Editing a minibinder against a CarD-like protein

The target is a CarD-like/TRCF RNAP-interacting domain-containing protein from Eubacteriales.

Target sequence, possibly a single domain: MHCVNEYVSYGTQGICQIEAIRSIQFEGCSGAREYYVLHPIDQVQSSIFVPVDNQRLTSRMRPVLSPEEIDRAILSVKGRQLSWVRDRKQRAELFHKILTERKPEDLLLLAGCLYRHAQEEPKGLSSSDAQALKTAEATIEQEFTFSLQLGTQTVGHYIREKLGLAEGAAPGTYE

Starting binder sequence: LKLRIYRSRDGVRFDLYEGDDLLTVPEVRVRNPREGRRPIEEVKRRIAFEENRPIEVEVIDVR

Computed backbone of the complex, before any changes:
Amino acid sequence: MHCVNEYVSYGTQGICQIEAIRSIQFEGCSGAREYYVLHPIDQVQSSIFVPVDNQRLTSRMRPVLSPEEIDRAILSVKGRQLSWVRDRKQRAELFHKILTERKPEDLLLLAGCLYRHAQEEPKGLSSSDAQALKTAEATIEQEFTFSLQLGTQTVGHYIREKLGLAEGAAPGTYE
Amino acid sequence: LKLRIYRSRDGVRFDLYEGDDLLTVPEVRVRNPREGRRPIEEVKRRIAFEENRPIEVEVIDVR
Repeated sequence: MHCVNEYVSYGTQGICQIEAIRSIQFEGCSGAREYYVLHPIDQVQSSIFVPVDNQRLTSRMRPVLSPEEIDRAILSVKGRQLSWVRDRKQRAELFHKILTERKPEDLLLLAGCLYRHAQEEPKGLSSSDAQALKTAEATIEQEFTFSLQLGTQTVGHYIREKLGLAEGAAPGTYE
Repeated sequence: LKLRIYRSRDGVRFDLYEGDDLLTVPEVRVRNPREGRRPIEEVKRRIAFEENRPIEVEVIDVR
């Protein structure tokens, strides 16, 4: 259950604010239903309506990570690597799981894995792997920037400082 | 799943249905018809990724 004015992460829509919990009857629907009314923070003119009684959709909503939770996630990936999965289909399924479950430590490990692979491969990342990296980066950057209130400091710089890494360390190097 | 896309001169609205469950997505305002095509495809790709299911798409031109 979420409250009005709460900020939440909502699936691929990113960070949203709950404007209201409202009973609405949309044209073409059999009756009025109760909805969370969400606004993405990067598109305040946009509205997203989530039926309160639909668990599949409401399960995509979670509170924004606290600064302590973010720091814990960053420290938890120190010295860890996500192994490269050679089979393209299995790799895509793994990445889909990580990107939809959005556990911060897994997102960080996924990004690290793809940064390393891109550096090691002369041809770079496949288009699907590149899209997965872009999605992970966007998810991490939006939530971490929002929660940590990073003004001019980048998320990458914050992560490197928290891990005690050398200045200029490559992205995705967690030791 | 059924996705209805309402196109007008002023923007694009996306209504995703699962039975009686209506989800609406961000309204896209379009000044350039080519630009309107791009956001529609981006929204379709995002929905397809997140839902990971077949989606029936219907495009409705409004006025």

All structures and binding changes described here are computed predictions, not laboratory measurements.

The first round makes the edit Thr24→Ser in the binder's third strand, where threonine rests against target Phe49. Here the edit raises predicted binding, and the variant becomes the baseline, the best design so far and the one edited next. Serine only grazes target Ile48 and Phe49, but neighbouring binder Val25 now lies against target Phe26 and Phe49, and binder Leu22 gains a backbone hydrogen bond to target Arg33. Removing a methyl group may let the strand settle more favorably.

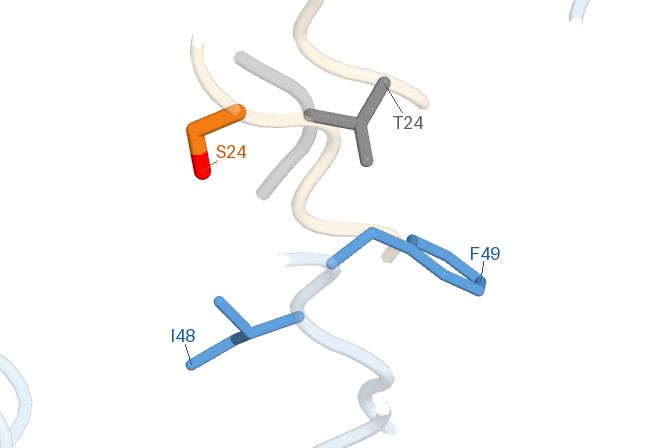
Thr24→Ser with the old binder laid onto the new pose, showing the old side chain in gray, the new in orange, and target Ile48 and Phe49 in blue. Each close-up shows one of several predicted models, with close polar atoms joined by dashes; a bond that most other predictions lack is treated as absent in the text.

Round two, Phe49→Asp, changes the binder's own Phe49, in its first helix. This residue contacts target Thr12, His96, Leu99 and Thr100 and makes a backbone hydrogen bond to His96. The variant is predicted to bind the target far worse and is dropped. No reliable pose emerges. A short, charged side chain is probably a poor substitute for a broad nonpolar ring on this mostly helical patch.

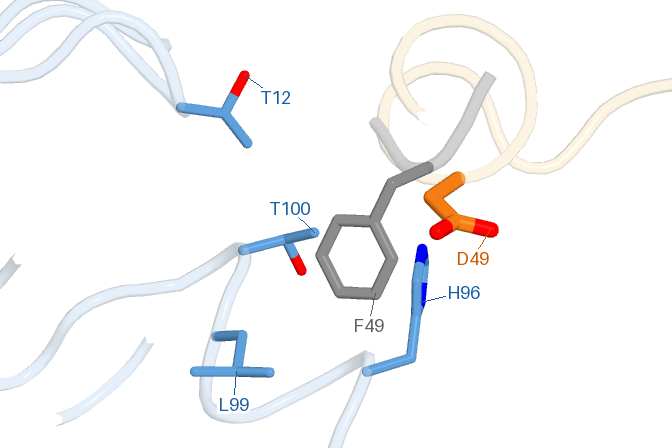
Phe49→Asp beside target Thr12, His96, Leu99 and Thr100.

Round three, Glu51→Ser, replaces a residue of the same helix that forms salt bridges with target Arg56 and Arg60. With serine present, the binder's hold is expected to loosen greatly, so glutamate stays. The model cannot place this variant with confidence. Serine has neither the charge nor the reach of glutamate, which suggests that pairing with these arginines helps anchor the binder.

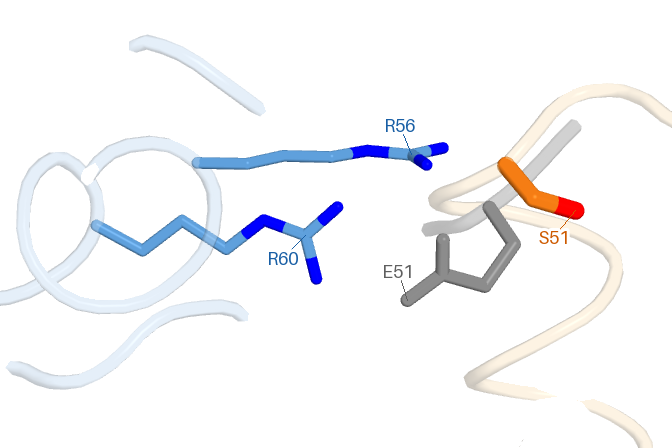
Glu51→Ser beside target Arg56 and Arg60.

Round four, Phe49→His, returns to the binder ring that covers target Thr12, His96, Leu99 and Thr100. Predicted affinity after the edit stands far below that of the baseline, which is retained. The binding pose is again uncertain. Histidine is aromatic but smaller and more polar, so a ring alone appears insufficient.

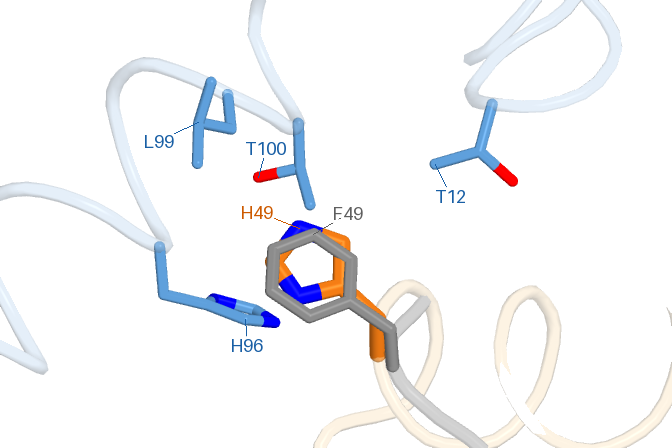
Phe49→His laid onto the earlier design's pose, with target Thr12, His96, Leu99 and Thr100.

Round five makes Glu50→Gln in the binder's helix. The glutamate touches target Gly11, hydrogen-bonds to both the backbone and side chain of target Thr12, and forms a salt bridge with target Arg60. The computed result is an improvement on the baseline, and the edit is carried forward. Glutamine keeps the bond to the Thr12 backbone and still lies against Thr12 and Arg60, without the salt bridge. Hydrogen bonds also rearrange between the binder's third strand and target Ser46 and Ser47. A neutral amide may cost less to withdraw from water beside this target loop, though the contacts alone do not settle the reason.

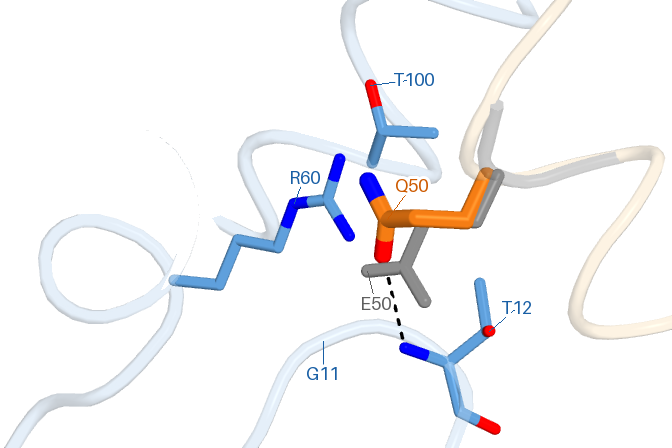
Glu50→Gln among target Gly11, Thr12, Arg60 and Thr100.

Round six, Glu42→Arg, reverses the charge of a binder helix residue that has no stable contact with the target. Per the model, binding moves downward from the baseline, and the edit is set aside. Arginine only brushes target Gln43. Binder Arg38 loses its hydrogen bond to target Gln13 and its salt bridge with target Asp42, while binder Asn32 leaves target Gln45. In this baseline, those losses may outweigh the packing gained elsewhere along the helix.

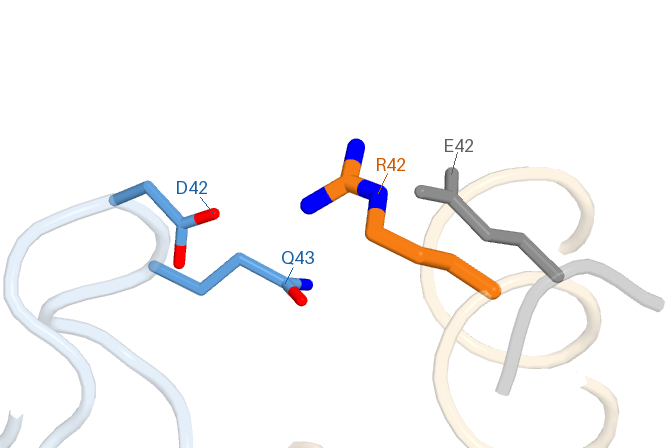
Glu42→Arg near target Asp42 and Gln43.

Round seven, Asn32→Asp, alters a binder loop residue that leans on target Gln45. Here the edit sharply lowers predicted binding and is not kept. Aspartate finds no lasting contact and the pose shifts, with binder Glu27 and Val28 losing hydrogen bonds to target Ser46 and Ser47. Because the side chain hardly changes in size, the added charge or the lost amide donor is the likely cause.

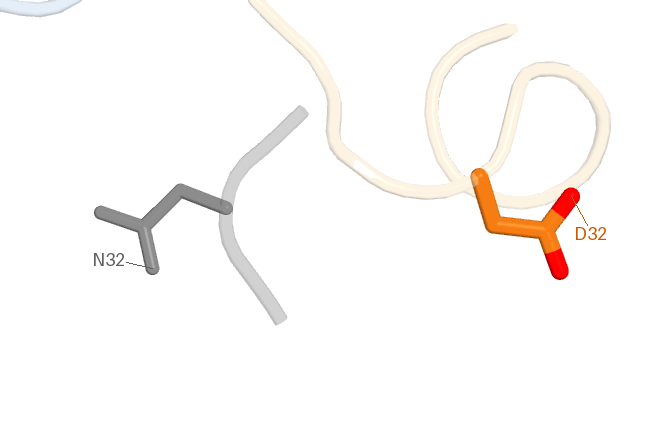
Asn32→Asp with the old binder laid onto the new pose and no target residue near enough to draw.

Round eight makes Leu23→Tyr in the third strand, where leucine lightly touches target Pro51, Asn54, Arg56 and Leu57. The variant binds the target far worse in the model, so leucine remains. Tyrosine presses against Arg56 and Leu57 and hydrogen-bonds to Arg56. These added contacts do not explain the decline, although the larger ring may be awkward to accommodate.

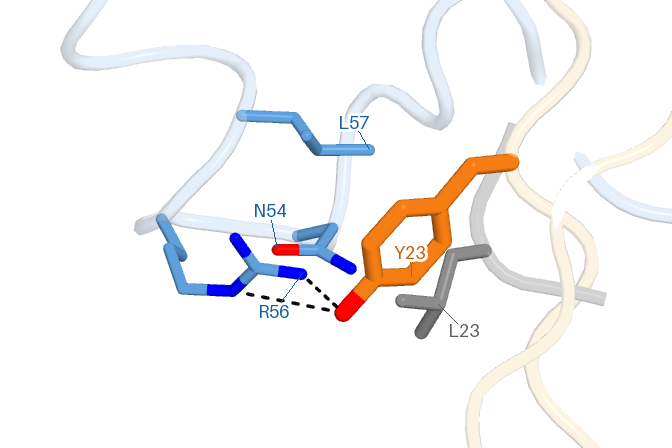
Leu23→Tyr beside target Asn54, Arg56 and Leu57.

Round nine, Ser24→Thr, restores the starting residue where serine now skims target Phe49, Pro51 and Leu57. With threonine back, the binder's hold is predicted to loosen markedly, and serine is retained. Threonine makes only faint contact with target Ile48 and Phe49, and the strand's hydrogen bonds to target Ser46 and Ser47 rearrange. Together with the first round, this suggests that a branched side chain fits poorly here.

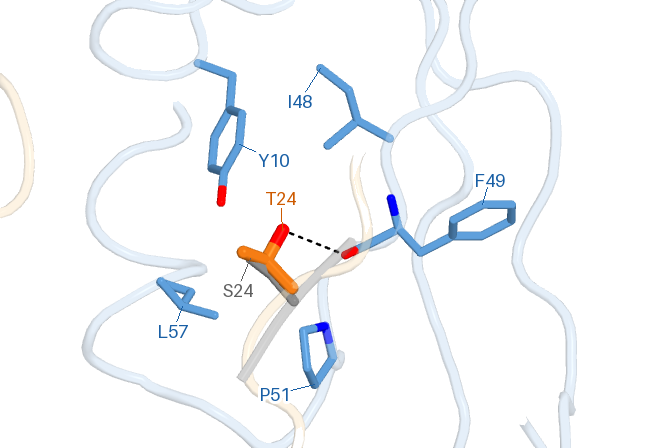
Ser24→Thr with target Tyr10, Ile48, Phe49, Pro51 and Leu57.

Round ten, Phe49→Asn, puts a neutral amide in place of the binder ring lying on target His96, Leu99 and Thr100. Computed affinity stands far below that of the baseline, and phenylalanine stays. No dependable pose is found. Since aspartate, histidine and asparagine all fare alike, the common cause is probably the loss of a large hydrophobic surface.

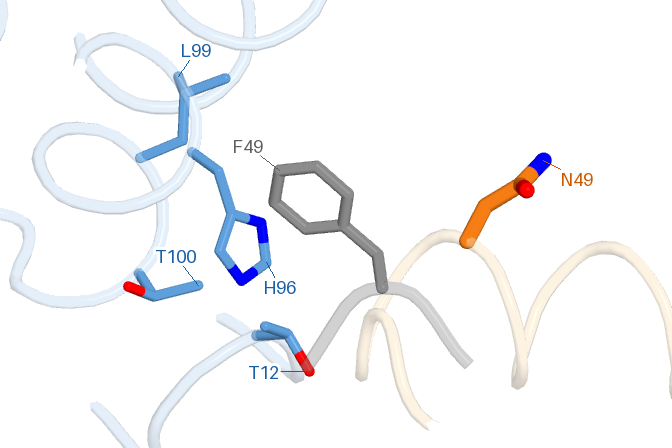
Phe49→Asn beside target Thr12, His96, Leu99 and Thr100.

Round eleven makes Pro26→Phe in the third strand, where proline just reaches target Gln13 and Ile48. The prediction is a large improvement on the baseline, and the variant takes its place. Phenylalanine sits against both residues. Binder Ser24 gains a hydrogen bond to the backbone of target Phe49, binder Glu27 takes over from Val28 in pairing with the backbone of target Ser47, and binder Glu18 forms a salt bridge with target Arg56. The ring probably covers surface that proline leaves open, and removing proline's backbone constraint may also help the strands align.

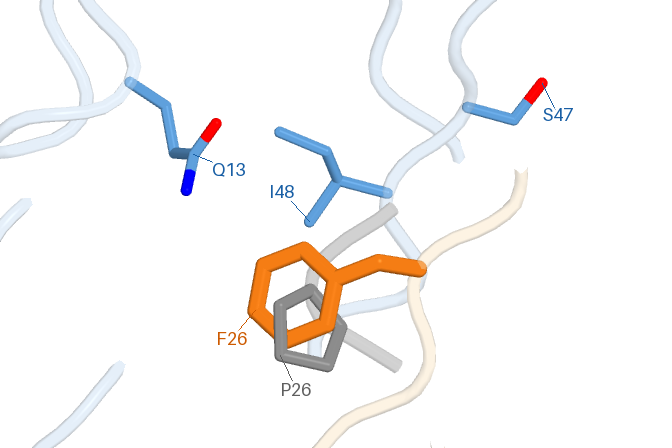
Pro26→Phe beside target Gln13, Ser47 and Ile48.

Round twelve, Val25→Asn, changes the adjacent binder residue, which nestles against target Phe26 and Phe49 and pairs with the backbone of the latter. Per the model, binding moves steeply downward, leaving the baseline in place. Asparagine holds no stable contact, and binder Leu22, Ser24 and Glu27 lose interactions too. Valine is nonpolar and well suited to strands, so it likely secures this whole segment against the target's aromatic rings.

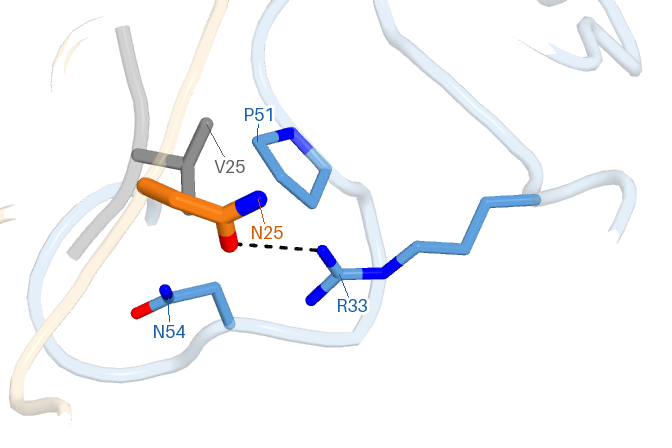
Val25→Asn with the old binder laid onto the new pose, showing target Arg33, Pro51 and Asn54.

Round thirteen tries Glu42→Arg on the present baseline, in which the glutamate rests against target Gln43. Here the edit keeps predicted binding about steady and is not adopted. Arginine retains that contact and adds a hydrogen bond to Gln43, but binder Arg29 and Arg46 lose hydrogen bonds to target Gln45 and Gln13, respectively. Gains and losses may cancel. The contrast with round six suggests that this edit's effect depends on the surrounding design.

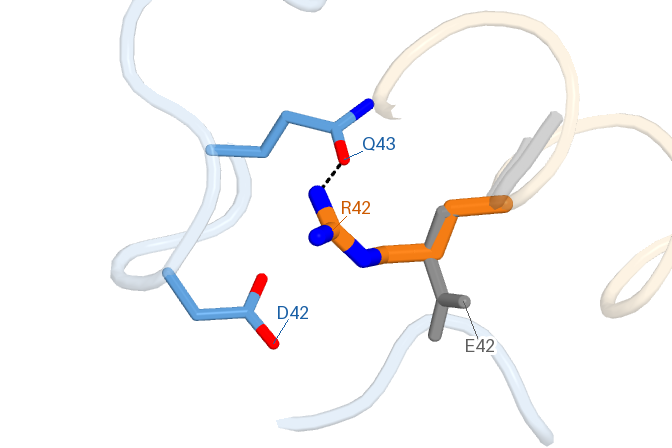
Glu42→Arg with target Asp42 and Gln43.

Round fourteen, Gly36→Ala, adds a methyl group at a binder helix position with no persistent target contact. The variant is predicted to bind the target about as well, and glycine is kept. Alanine also stays clear of the target, and binder Arg29 loses a hydrogen bond to target Gln45. Alanine generally favors helices, but that seems to bring no net benefit here.

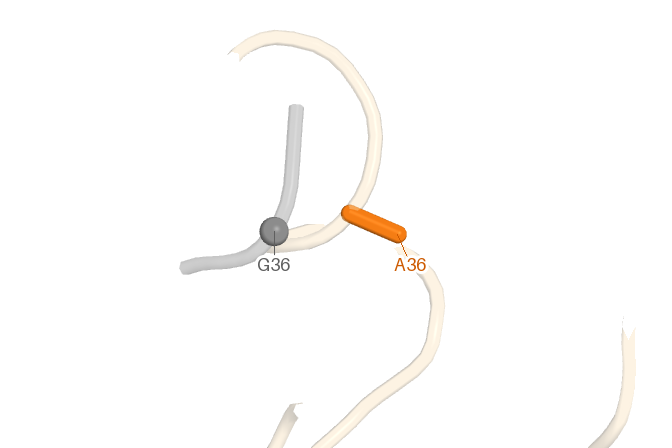
Gly36→Ala, with no target residue close enough to draw.

Round fifteen, Asp10→Ser, removes a charge from a binder loop residue that has no regular partner on the target. With serine present, the binder's grip is expected to stay much the same, and the baseline is unchanged. Serine finds no partner either, so the position probably contributes little to recognition.

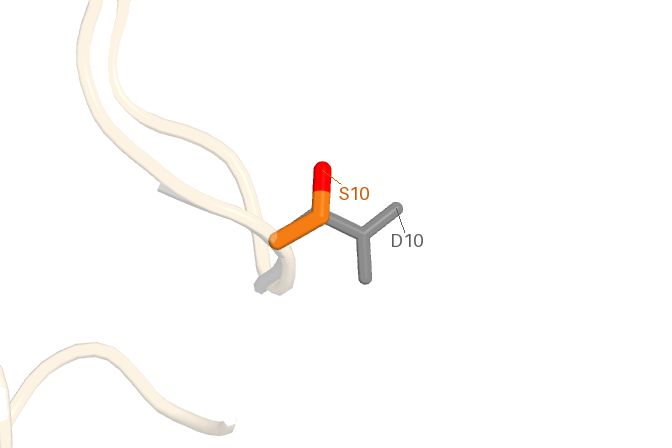
Asp10→Ser, with no target residue close enough to draw.

Round sixteen, Phe26→Ser, replaces the binder ring that lies against target Gln13 and Ile48. Modelled affinity stands below that of the baseline, so phenylalanine stays. Serine only grazes target Ser47 and Ile48. Because serine is also free of proline's constraint, the result suggests that the ring itself supplies at least part of the gain in round eleven.

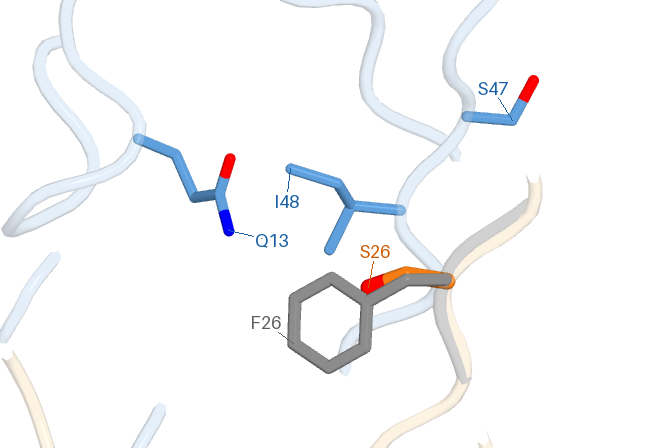
Phe26→Ser beside target Gln13, Ser47 and Ile48.

The best design overall is that of round eleven, which carries Thr24→Ser, Pro26→Phe and Glu50→Gln. It is predicted to bind far better than the starting design, and its interface is modelled with confidence.

Final binder sequence: LKLRIYRSRDGVRFDLYEGDDLLSVFEVRVRNPREGRRPIEEVKRRIAFQENRPIEVEVIDVR

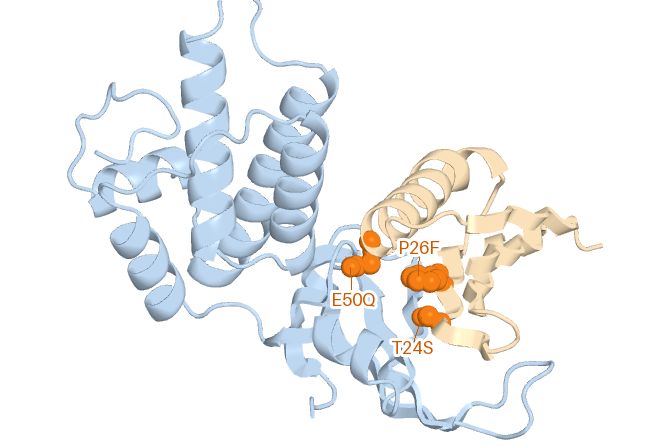
The final complex, with the target in pale blue, the binder in pale orange and the side chains that differ from the start as orange spheres.

The predictions favor a binder that lays a strand along target residues 45 to 49 and supports the backbone pairing with nonpolar side chains. On that strand they favor valine at binder position 25 against target Phe26 and Phe49, phenylalanine at 26 against target Gln13 and Ile48, and a small, unbranched serine at 24. On the binder's helix they favor a large hydrophobic ring at 49 against target His96, Leu99 and Thr100, a neutral amide at 50 for the backbone of target Thr12, and a carboxylate at 51 for target Arg56 and Arg60.

They disfavor polar replacements at binder positions 25, 26 and 49, loss of the acid at 51, threonine at 24, tyrosine at 23 and aspartate at 32. The edits tried at binder positions 10, 36 and 42 bring no predicted gain.